Researcher: The target is a BLUF domain-containing protein from Desulfuromonadales, possibly just one domain of it, and the binder is a 79-residue minibinder.

Target sequence: MLKRINYISSFVQEMSDEEIVDLARQAARNNAENDITGVLMAKGGLFFQIIEGPEENIDRLFSNILKDPRHEKIITLGIQVGDIKRLFPRWHMKEIILDRATSERLQPVRAIMDAVHAQSAIIETLTEALAASAWTELLDFKPEN

Starting binder: MDLLIKLIAKVLFGDDDDIKKKQKAVLKELEKGYKELSKIFKLLKKSGKMSKSFSEIAKRQFSEQQKAFDEIKELIKKQ

Predicted structure:
């Protein structure tokens, strides 16, 4: 029984390209031990990840990702379970740094990732604006000097 | 987002014609999301409950997403 999770996350601190490669290599070593394959795509401090493997191993890995203090926000985009085929059977974690992936075949993927990043940022801004407004109304008064 | 996963796999392993169709489908879904978020933004502005600071940030973010849609359209057209 295979499970695939795709998600977006942001890190508290921006990572250099070298740090992203090192993260992917460390993930690849851990994933090899757990029969997990996937990709890590990075753009502007935002990470898009796809992980796939045995359901128990995927659930354990994702639980550890959710507990990682380096992640500021995690948005699950999709979960698939069942008789599915791996999308990335040859990679335990392949890094794709979209700012540097300029090949003709990767340009549309990079542009789509930019659009996803921009839309996620809009969601965050509107959510924070709504939360700020709600706090003001809930208190019924303003702090005084 | 199942479509984006299939797009990535097709870009890495697959046929250009399938990629173009899937890129258009993902763009269409993102445009739907943009329209919904734009409606929410307009309601928050009209309510008077959104600060000027948040309003200016959101305006810039919507502009950036429109630029991203335009780029995707151009890249698909060139394929």
């Amino acid at each position: 029984m295979l499970k695939r999770i795709n998600y977006i996350s942001s890190f508290v601190q921006e990572m250099s390209d070298e740090e992203i490669v090192d993260l992917a290599r460390q993930a690849a070593r851990n994933n090899a031990e757990n029969d997990i394959t996937g990709v890590l795509m990075a753009k502007g401090g935002l990470f898009f990840q796809i992980i796939e493997g045995p359901e128990e191993n995927i659930d354990r890995l994702f639980s550890n990702i959710l507990k990682d203090p380096r992640h500021e926000k995690i948005i699950t985009l999709g979960i698939q379970v069942g008789d599915i085929k791996r999308l990335f059977p040859r990679w335990h974690m392949k890094e794709i740094i979209l700012d540097r992936a300029t090949s003709e075949r990767l340009q549309p993927v990079r542009a789509i990732m930019d659009a996803v990043h921009a839309q996620s940022a809009i969601i965050e801004t509107l959510t924070e604006a709504l939360a700020a407004s709600a706090w003001t109304e809930l208190l019924d008064f303003k702090p005084e000097n | 987002m199942d479509l984006l996963i299939k797009l990535i796999a097709k870009v890495l392993f697959g046929d250009d014609d399938d990629i173009k169709k899937k890129q258009k489908a993902v763009l269409k879904e993102l445009e739907k999301g943009y329209k919904e978020l734009s409606k929410i933004f307009k309601l928050l502005k009209k309510s008077g409950k959104m600060s000027k600071s948040f309003s200016e940030i959101a305006k810039r973010q919507f502009s950036e997403q429109q630029k991203a849609f335009d780029e995707i359209k151009e890249l698909i057209k060139k394929q």

Where is the site?

Modeller: It spans the target's helical stretch from Arg105 to Glu137, a strand surface around Met41 and Phe48, and a loop bearing Phe88 and Trp91. All structures and effects here are computed, by comparing predicted interfaces, and none is measured. Each design mutates the template, the best binder so far.

Researcher: Does p.Leu44Phe, in the binder's helix 2, hurt or help binding?

Modeller: Neither, by prediction. Leu44 rests on the target's Leu126, whereas the larger ring reaches Ala129, Leu130 and Ser133. One hydrophobic contact seems to substitute for another, and the template stays.

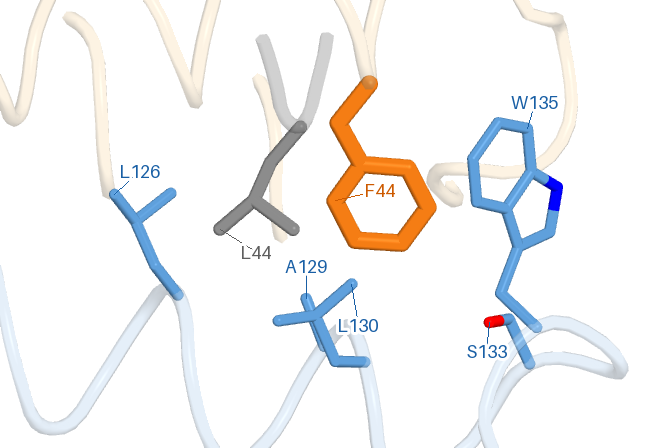
The p.Leu44Phe mutation near the target's Leu126, Ala129, Leu130 and Ser133, with the old side chain gray, the new one orange and target residues blue. Only one of the repeated predictions is pictured each time, with dashes for its possible hydrogen bonds; the text goes by what most predictions agree on, which may be fewer bonds.

Researcher: Is binding worse or better with p.Gln65Met, in helix 3?

Modeller: Better in the model, so this becomes the template. Gln65 hydrogen-bonds to the target's Gln119 and Ala115 backbone. Methionine gives up those bonds, keeps the packing on Gln119 and Ile122, and adds Ala118. A flexible, nonpolar side chain may suit this largely hydrophobic patch, though contacts also change in helices 1 and 2.

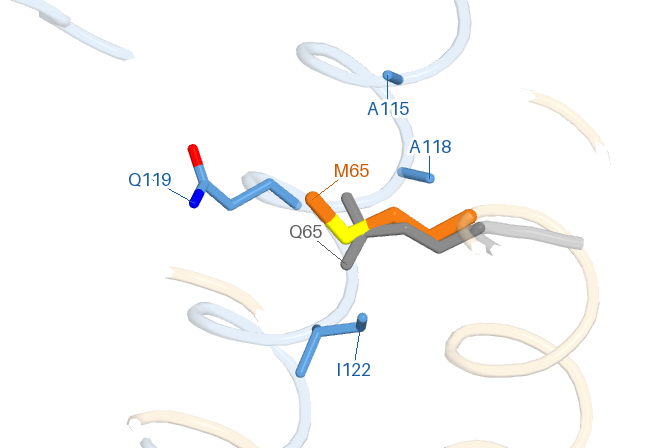
The p.Gln65Met mutation beside the target's Ala115, Ala118, Gln119 and Ile122.

Researcher: Is the interaction likely to be reinforced by p.Ile5Val, in helix 1?

Modeller: No, it is predicted to stay as it is, and the template stands. The shorter valine loses the target's Arg4 but still meets Asn6, Ile50, Leu87 and Phe88, so the extra carbon looks dispensable.

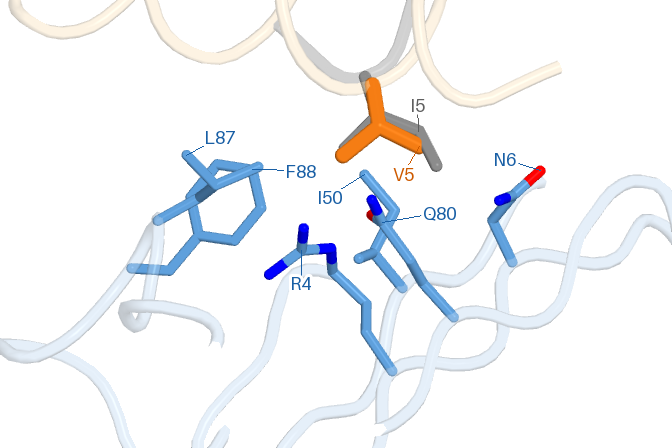
The p.Ile5Val mutation among the target's Arg4, Asn6, Ile50, Leu87 and Phe88.

Researcher: Do p.Leu4Lys, p.Ala9Glu and p.Phe13Trp, all in helix 1, undermine what the template does well?

Modeller: Yes, predicted binding falls, and they are dropped. The binder shifts on the target: residue 4 leaves Phe48 and Ile112 for Trp91, residue 9 leaves Phe88 for a salt bridge with Arg105, and residue 13 moves from Trp91 to Val109. Putting charges on a hydrophobic face could explain this, but no single mutation can be blamed.

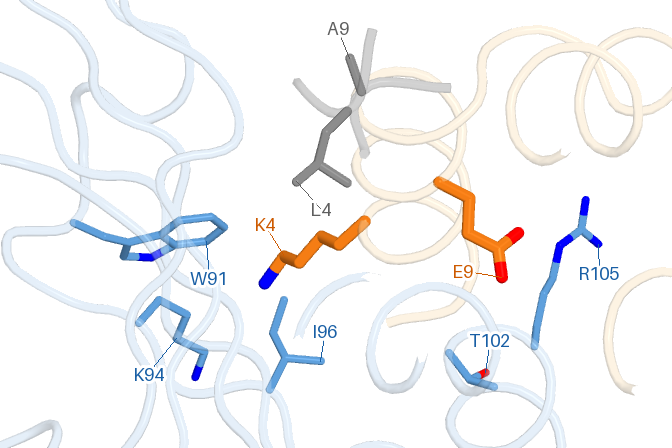
The p.Leu4Lys and p.Ala9Glu mutations near the target's Trp91 and Arg105, with the old binder laid onto the new pose.

Researcher: Does p.Val11Trp, also in helix 1, help or hurt?

Modeller: It is predicted to hurt, so valine stays. Val11 lies against the target's Arg105 and Leu106, with a backbone hydrogen bond to Arg105. Tryptophan loses all this and touches Leu87 instead, while the binder's Leu4 and Ile5 lose strand contacts. The rigid ring is probably too bulky here.

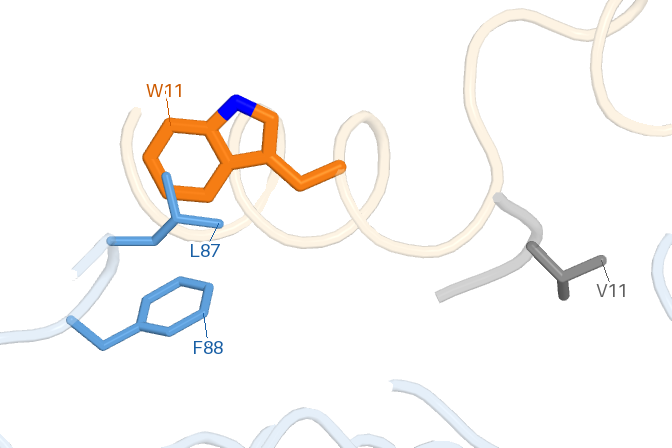
The p.Val11Trp mutation near the target's Leu87 and Phe88, with the old binder laid onto the new pose.

Researcher: And is binding better or worse with p.Val11Met?

Modeller: Computed binding is unchanged, and so is the template. Methionine preserves the hydrogen bond to the target's Arg105 and nestles against Leu106 and Val109. The position apparently accepts extra length if the side chain is slim and flexible.

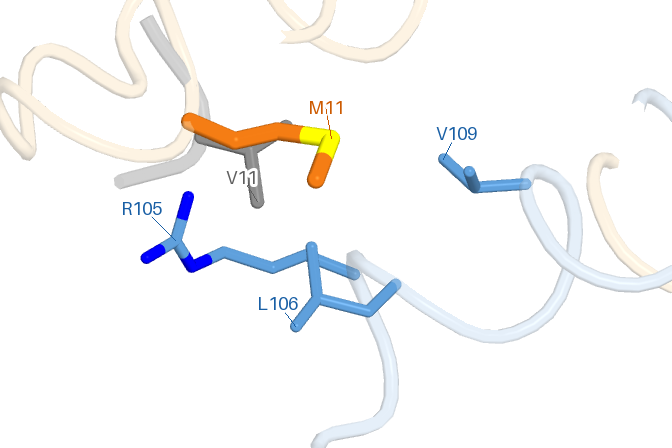
The p.Val11Met mutation beside the target's Arg105, Leu106 and Val109.

Researcher: Would p.Asp2Glu, at the start of helix 1, reinforce the interaction?

Modeller: No, the model leaves it about level, and it isn't kept. Aspartate hydrogen-bonds to the target's Gln80, which the longer glutamate only grazes. That bond seems to contribute little.

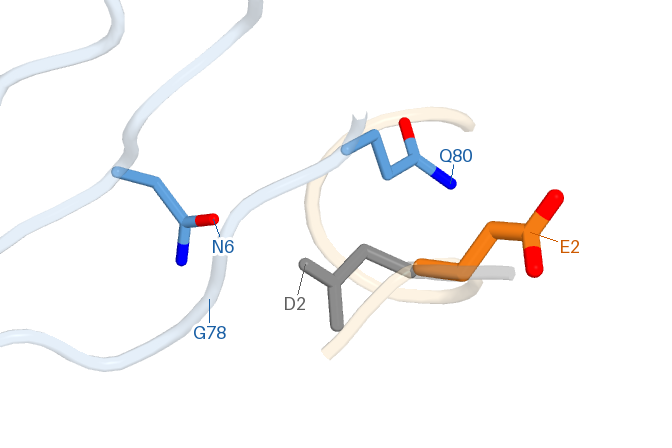
The p.Asp2Glu mutation near the target's Asn6, Gly78 and Gln80.

Researcher: Does p.Phe41Tyr, in helix 2, undermine the template?

Modeller: No, it is predicted to keep pace, without replacing it. Either ring sits on the target's Leu126, and the added hydroxyl finds no partner on the target.

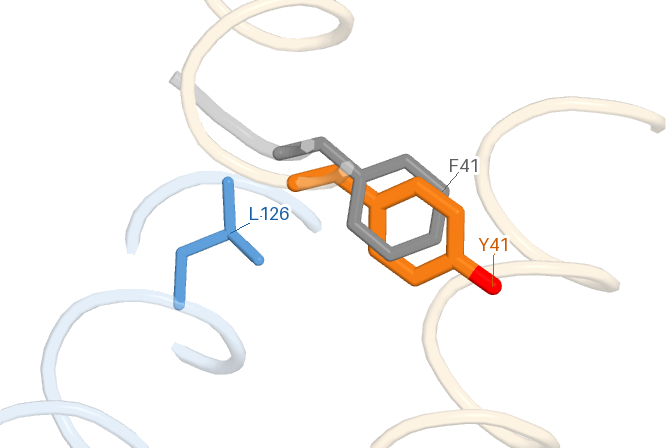
The p.Phe41Tyr mutation beside the target's Leu126.

Researcher: Take p.Met1Tyr at the N-terminus, p.Phe13Leu in helix 1 and p.Ala68Asn in helix 3. Do they hurt or help?

Modeller: Together they hurt predicted binding and are discarded. Met1 has no stable partner, whereas tyrosine reaches the target's Leu77 and Val116 and hydrogen-bonds to Gln119. Asn68 keeps alanine's contacts with the target's Asp114 and Ala115, adding a bond to the Asp114 backbone. Leu13 loses the target's Trp91, merely brushing Leu87 and Arg90. New hydrogen bonds don't ensure a gain, and the cause isn't isolated.

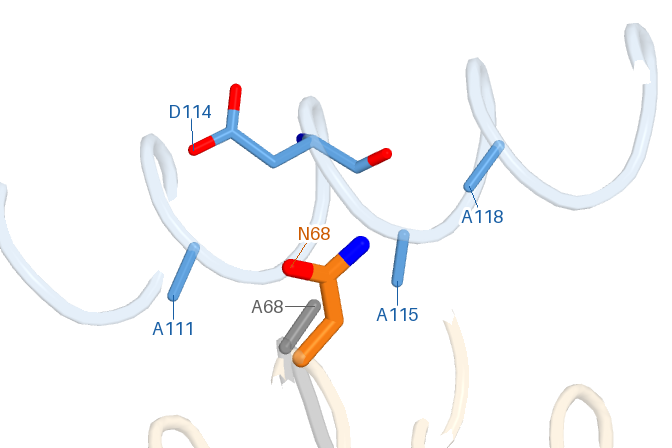
The p.Ala68Asn mutation near the target's Asp114 and Ala115.

Researcher: Is binding worse or better with p.Lys49Phe, in the loop after helix 2?

Modeller: Worse, as modelled, so lysine remains. It forms a salt bridge with the target's Glu137, which phenylalanine trades for packing on Leu130 and Ser133. A charge may suit this end of the site better, though helix 1 also loses contacts.

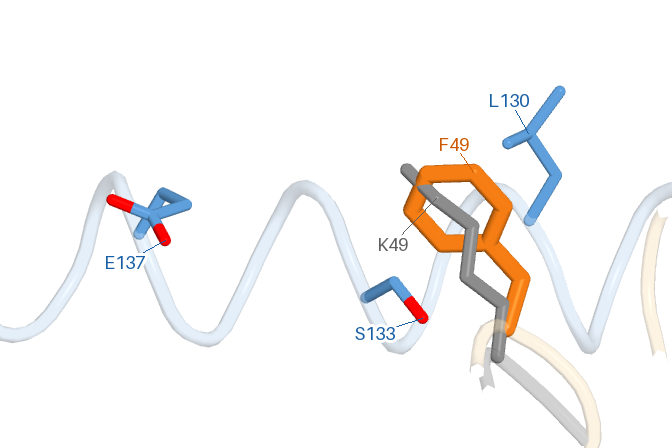
The p.Lys49Phe mutation near the target's Leu130, Ser133 and Glu137.

Researcher: Is p.Ile57Leu, in helix 3, likely to strengthen the interaction?

Modeller: No, little change is expected, and the template carries on. Both isomers lean on the target's Thr125, so branching seems unimportant here.

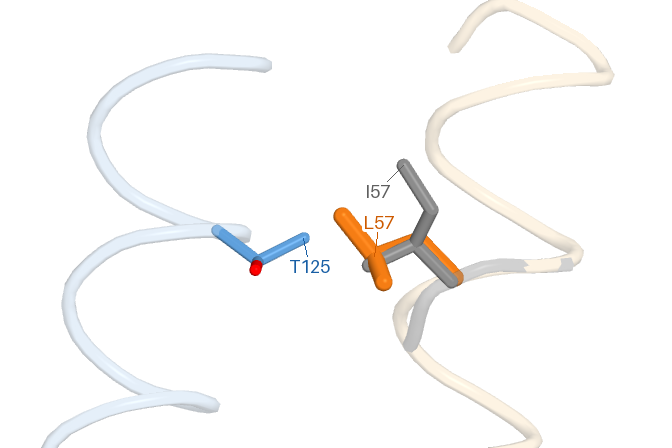
The p.Ile57Leu mutation beside the target's Thr125.

Researcher: Does p.Phe13Asn, in helix 1, undermine the template's strengths?

Modeller: No, it builds on them in the prediction and becomes the template. Phe13 packs against the target's Trp91, while asparagine only skims Leu87, Arg90 and Trp91. Meanwhile the binder's Ala9 gains the target's Leu87 and its Leu12 gains Val39, though other helix 1 contacts disappear. A small polar residue may let the helix settle differently, but the contacts don't fully explain the gain.

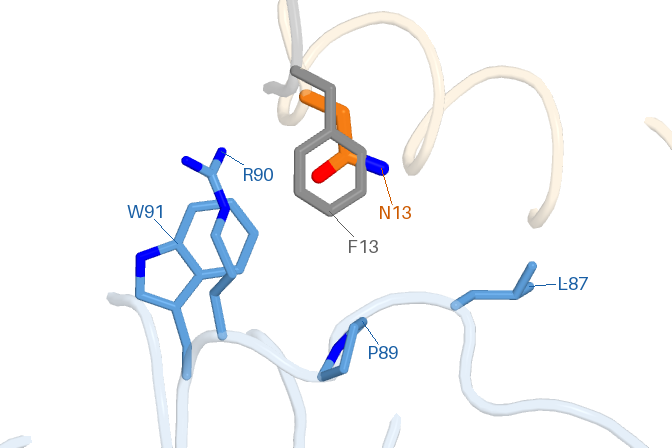
The p.Phe13Asn mutation near the target's Leu87, Arg90 and Trp91.

Researcher: Does p.Leu4Phe, in the same helix, hurt or help?

Modeller: It helps predicted binding and is carried forward. In this template Leu4 touches only the target's Ile112. Phenylalanine keeps that and adds Met41, Phe48, Val109 and Val116, apparently filling a hydrophobic pocket between the target's strands and helix.

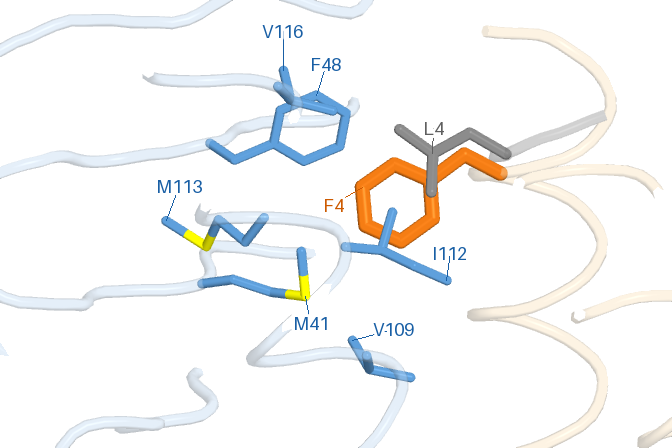
The p.Leu4Phe mutation among the target's Met41, Phe48, Val109, Ile112 and Val116.

Researcher: Is binding better or worse with p.Asp2Glu, p.Ile5Val and, in helix 3, p.Ala68Arg together?

Modeller: Better by prediction, and all three join the template. Glu2 exchanges aspartate's hydrogen bond to the target's Gln80 for packing there and a salt bridge with Arg4. Val5 keeps the target's Asn6, Phe48 and Ile50 and swaps Leu87 for Phe88. Arg68, like alanine, lies on the target's Asp114 and Ala115, where its charge may complement the aspartate. The first two were neutral singly on an earlier template and arginine never appears alone, so the credit belongs to the set.

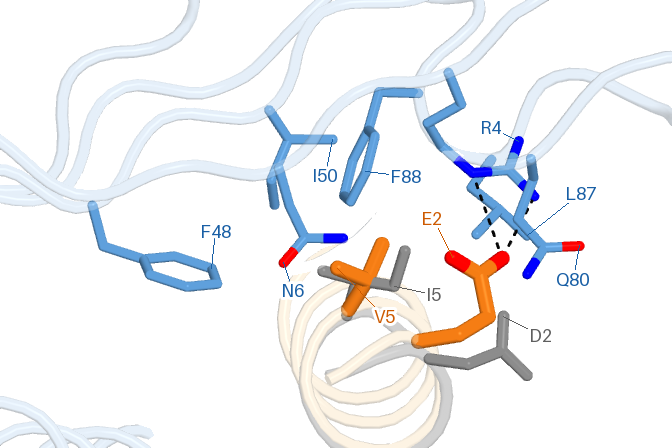
The p.Ile5Val and p.Asp2Glu mutations near the target's Arg4, Asn6, Phe48, Gln80 and Phe88.

Researcher: Is the interaction likely to be reinforced by p.Leu12Phe, in helix 1?

Modeller: No, the model has it weakened, so leucine stays. Leu12 fits against the target's Phe88, Trp91 and Ile96. The ring adds Val39, Met41, Lys94 and Glu95, but the binder's Glu2 loses its salt bridge and its Phe4 slips off the target's Met41 and Val109. Extra bulk here seems to disturb the fit further along the helix.

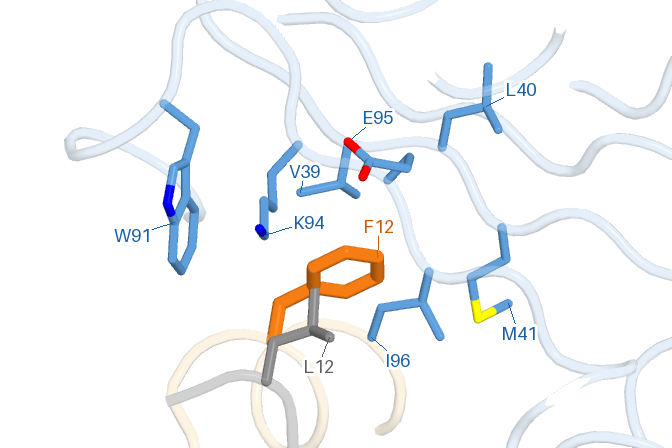
The p.Leu12Phe mutation among the target's Val39, Met41, Trp91, Lys94, Glu95 and Ile96.

Researcher: Does p.Val26Thr, in helix 2, undermine the template?

Modeller: No, it holds level in the prediction, and isn't adopted. Threonine has nearly valine's shape and touches the target's Ile112 just as valine does, so a hydroxyl seems tolerated.

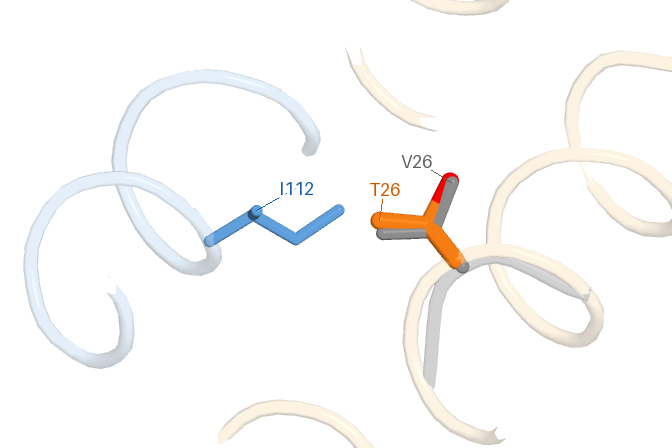
The p.Val26Thr mutation beside the target's Ile112.

Researcher: Do p.Ile8Thr, p.Leu37Arg and p.Met65Gln, one in each helix, hurt or help?

Modeller: Neither, as computed, so the template is retained. Thr8 keeps the target's Met41 and Phe88 but loses Phe48 and Val109. Arg37 preserves leucine's packing on the target's Ile122, Ile123 and Leu126, presumably through its long carbon chain, and hydrogen-bonds to Gln119. Gln65 matches methionine's packing and regains the bond to the target's Ala115 backbone. Gains and losses may cancel, but they can't be separated.

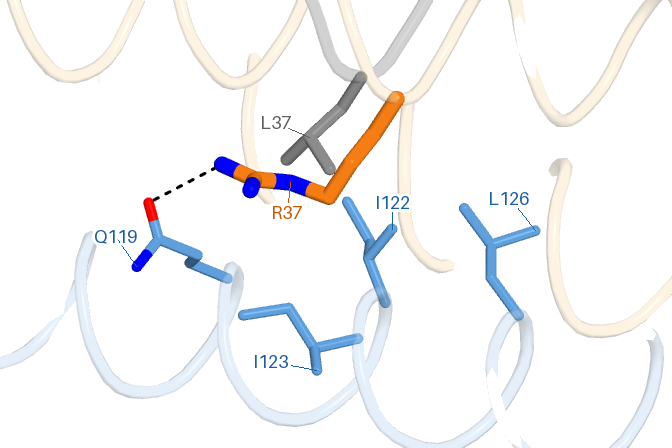
The p.Leu37Arg mutation beside the target's Gln119, Ile122, Ile123 and Leu126.

Researcher: Which design comes out best overall?

Modeller: The one carrying p.Asp2Glu, p.Leu4Phe, p.Ile5Val, p.Phe13Asn, p.Gln65Met and p.Ala68Arg. It is predicted to bind far better than the starting binder, with a confidently modelled interface.

Final binder: MELFVKLIAKVLNGDDDDIKKKQKAVLKELEKGYKELSKIFKLLKKSGKMSKSFSEIAKRQFSEMQKRFDEIKELIKKQ

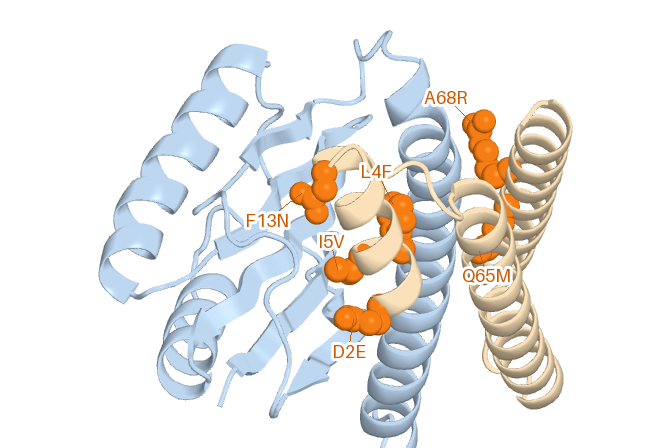
The whole final complex, with the target pale blue, the binder pale orange and the side chains that differ from the start as orange spheres.

Researcher: So what does this target want from a binder?

Modeller: The predictions favor a closely fitted hydrophobic face on helix 1: an aromatic ring at position 4 between the target's Phe48 and Ile112, with moderate aliphatic side chains at 5, 8, 11 and 12. At 13 they prefer a small polar asparagine, which ends up hydrogen-bonded to the target's Arg90.

On the other helices, they favor nonpolar packing from binder positions 37, 41 and 44 around the target's Leu126, and methionine at 65 against Ile122, although glutamine there breaks even in combination. Glutamate at 2 and arginine at 68 are supported only as part of a set. The predictions argue against tryptophan at 11, phenylalanine at 12 or in place of Lys49, and, less certainly, charges at 4 and 9.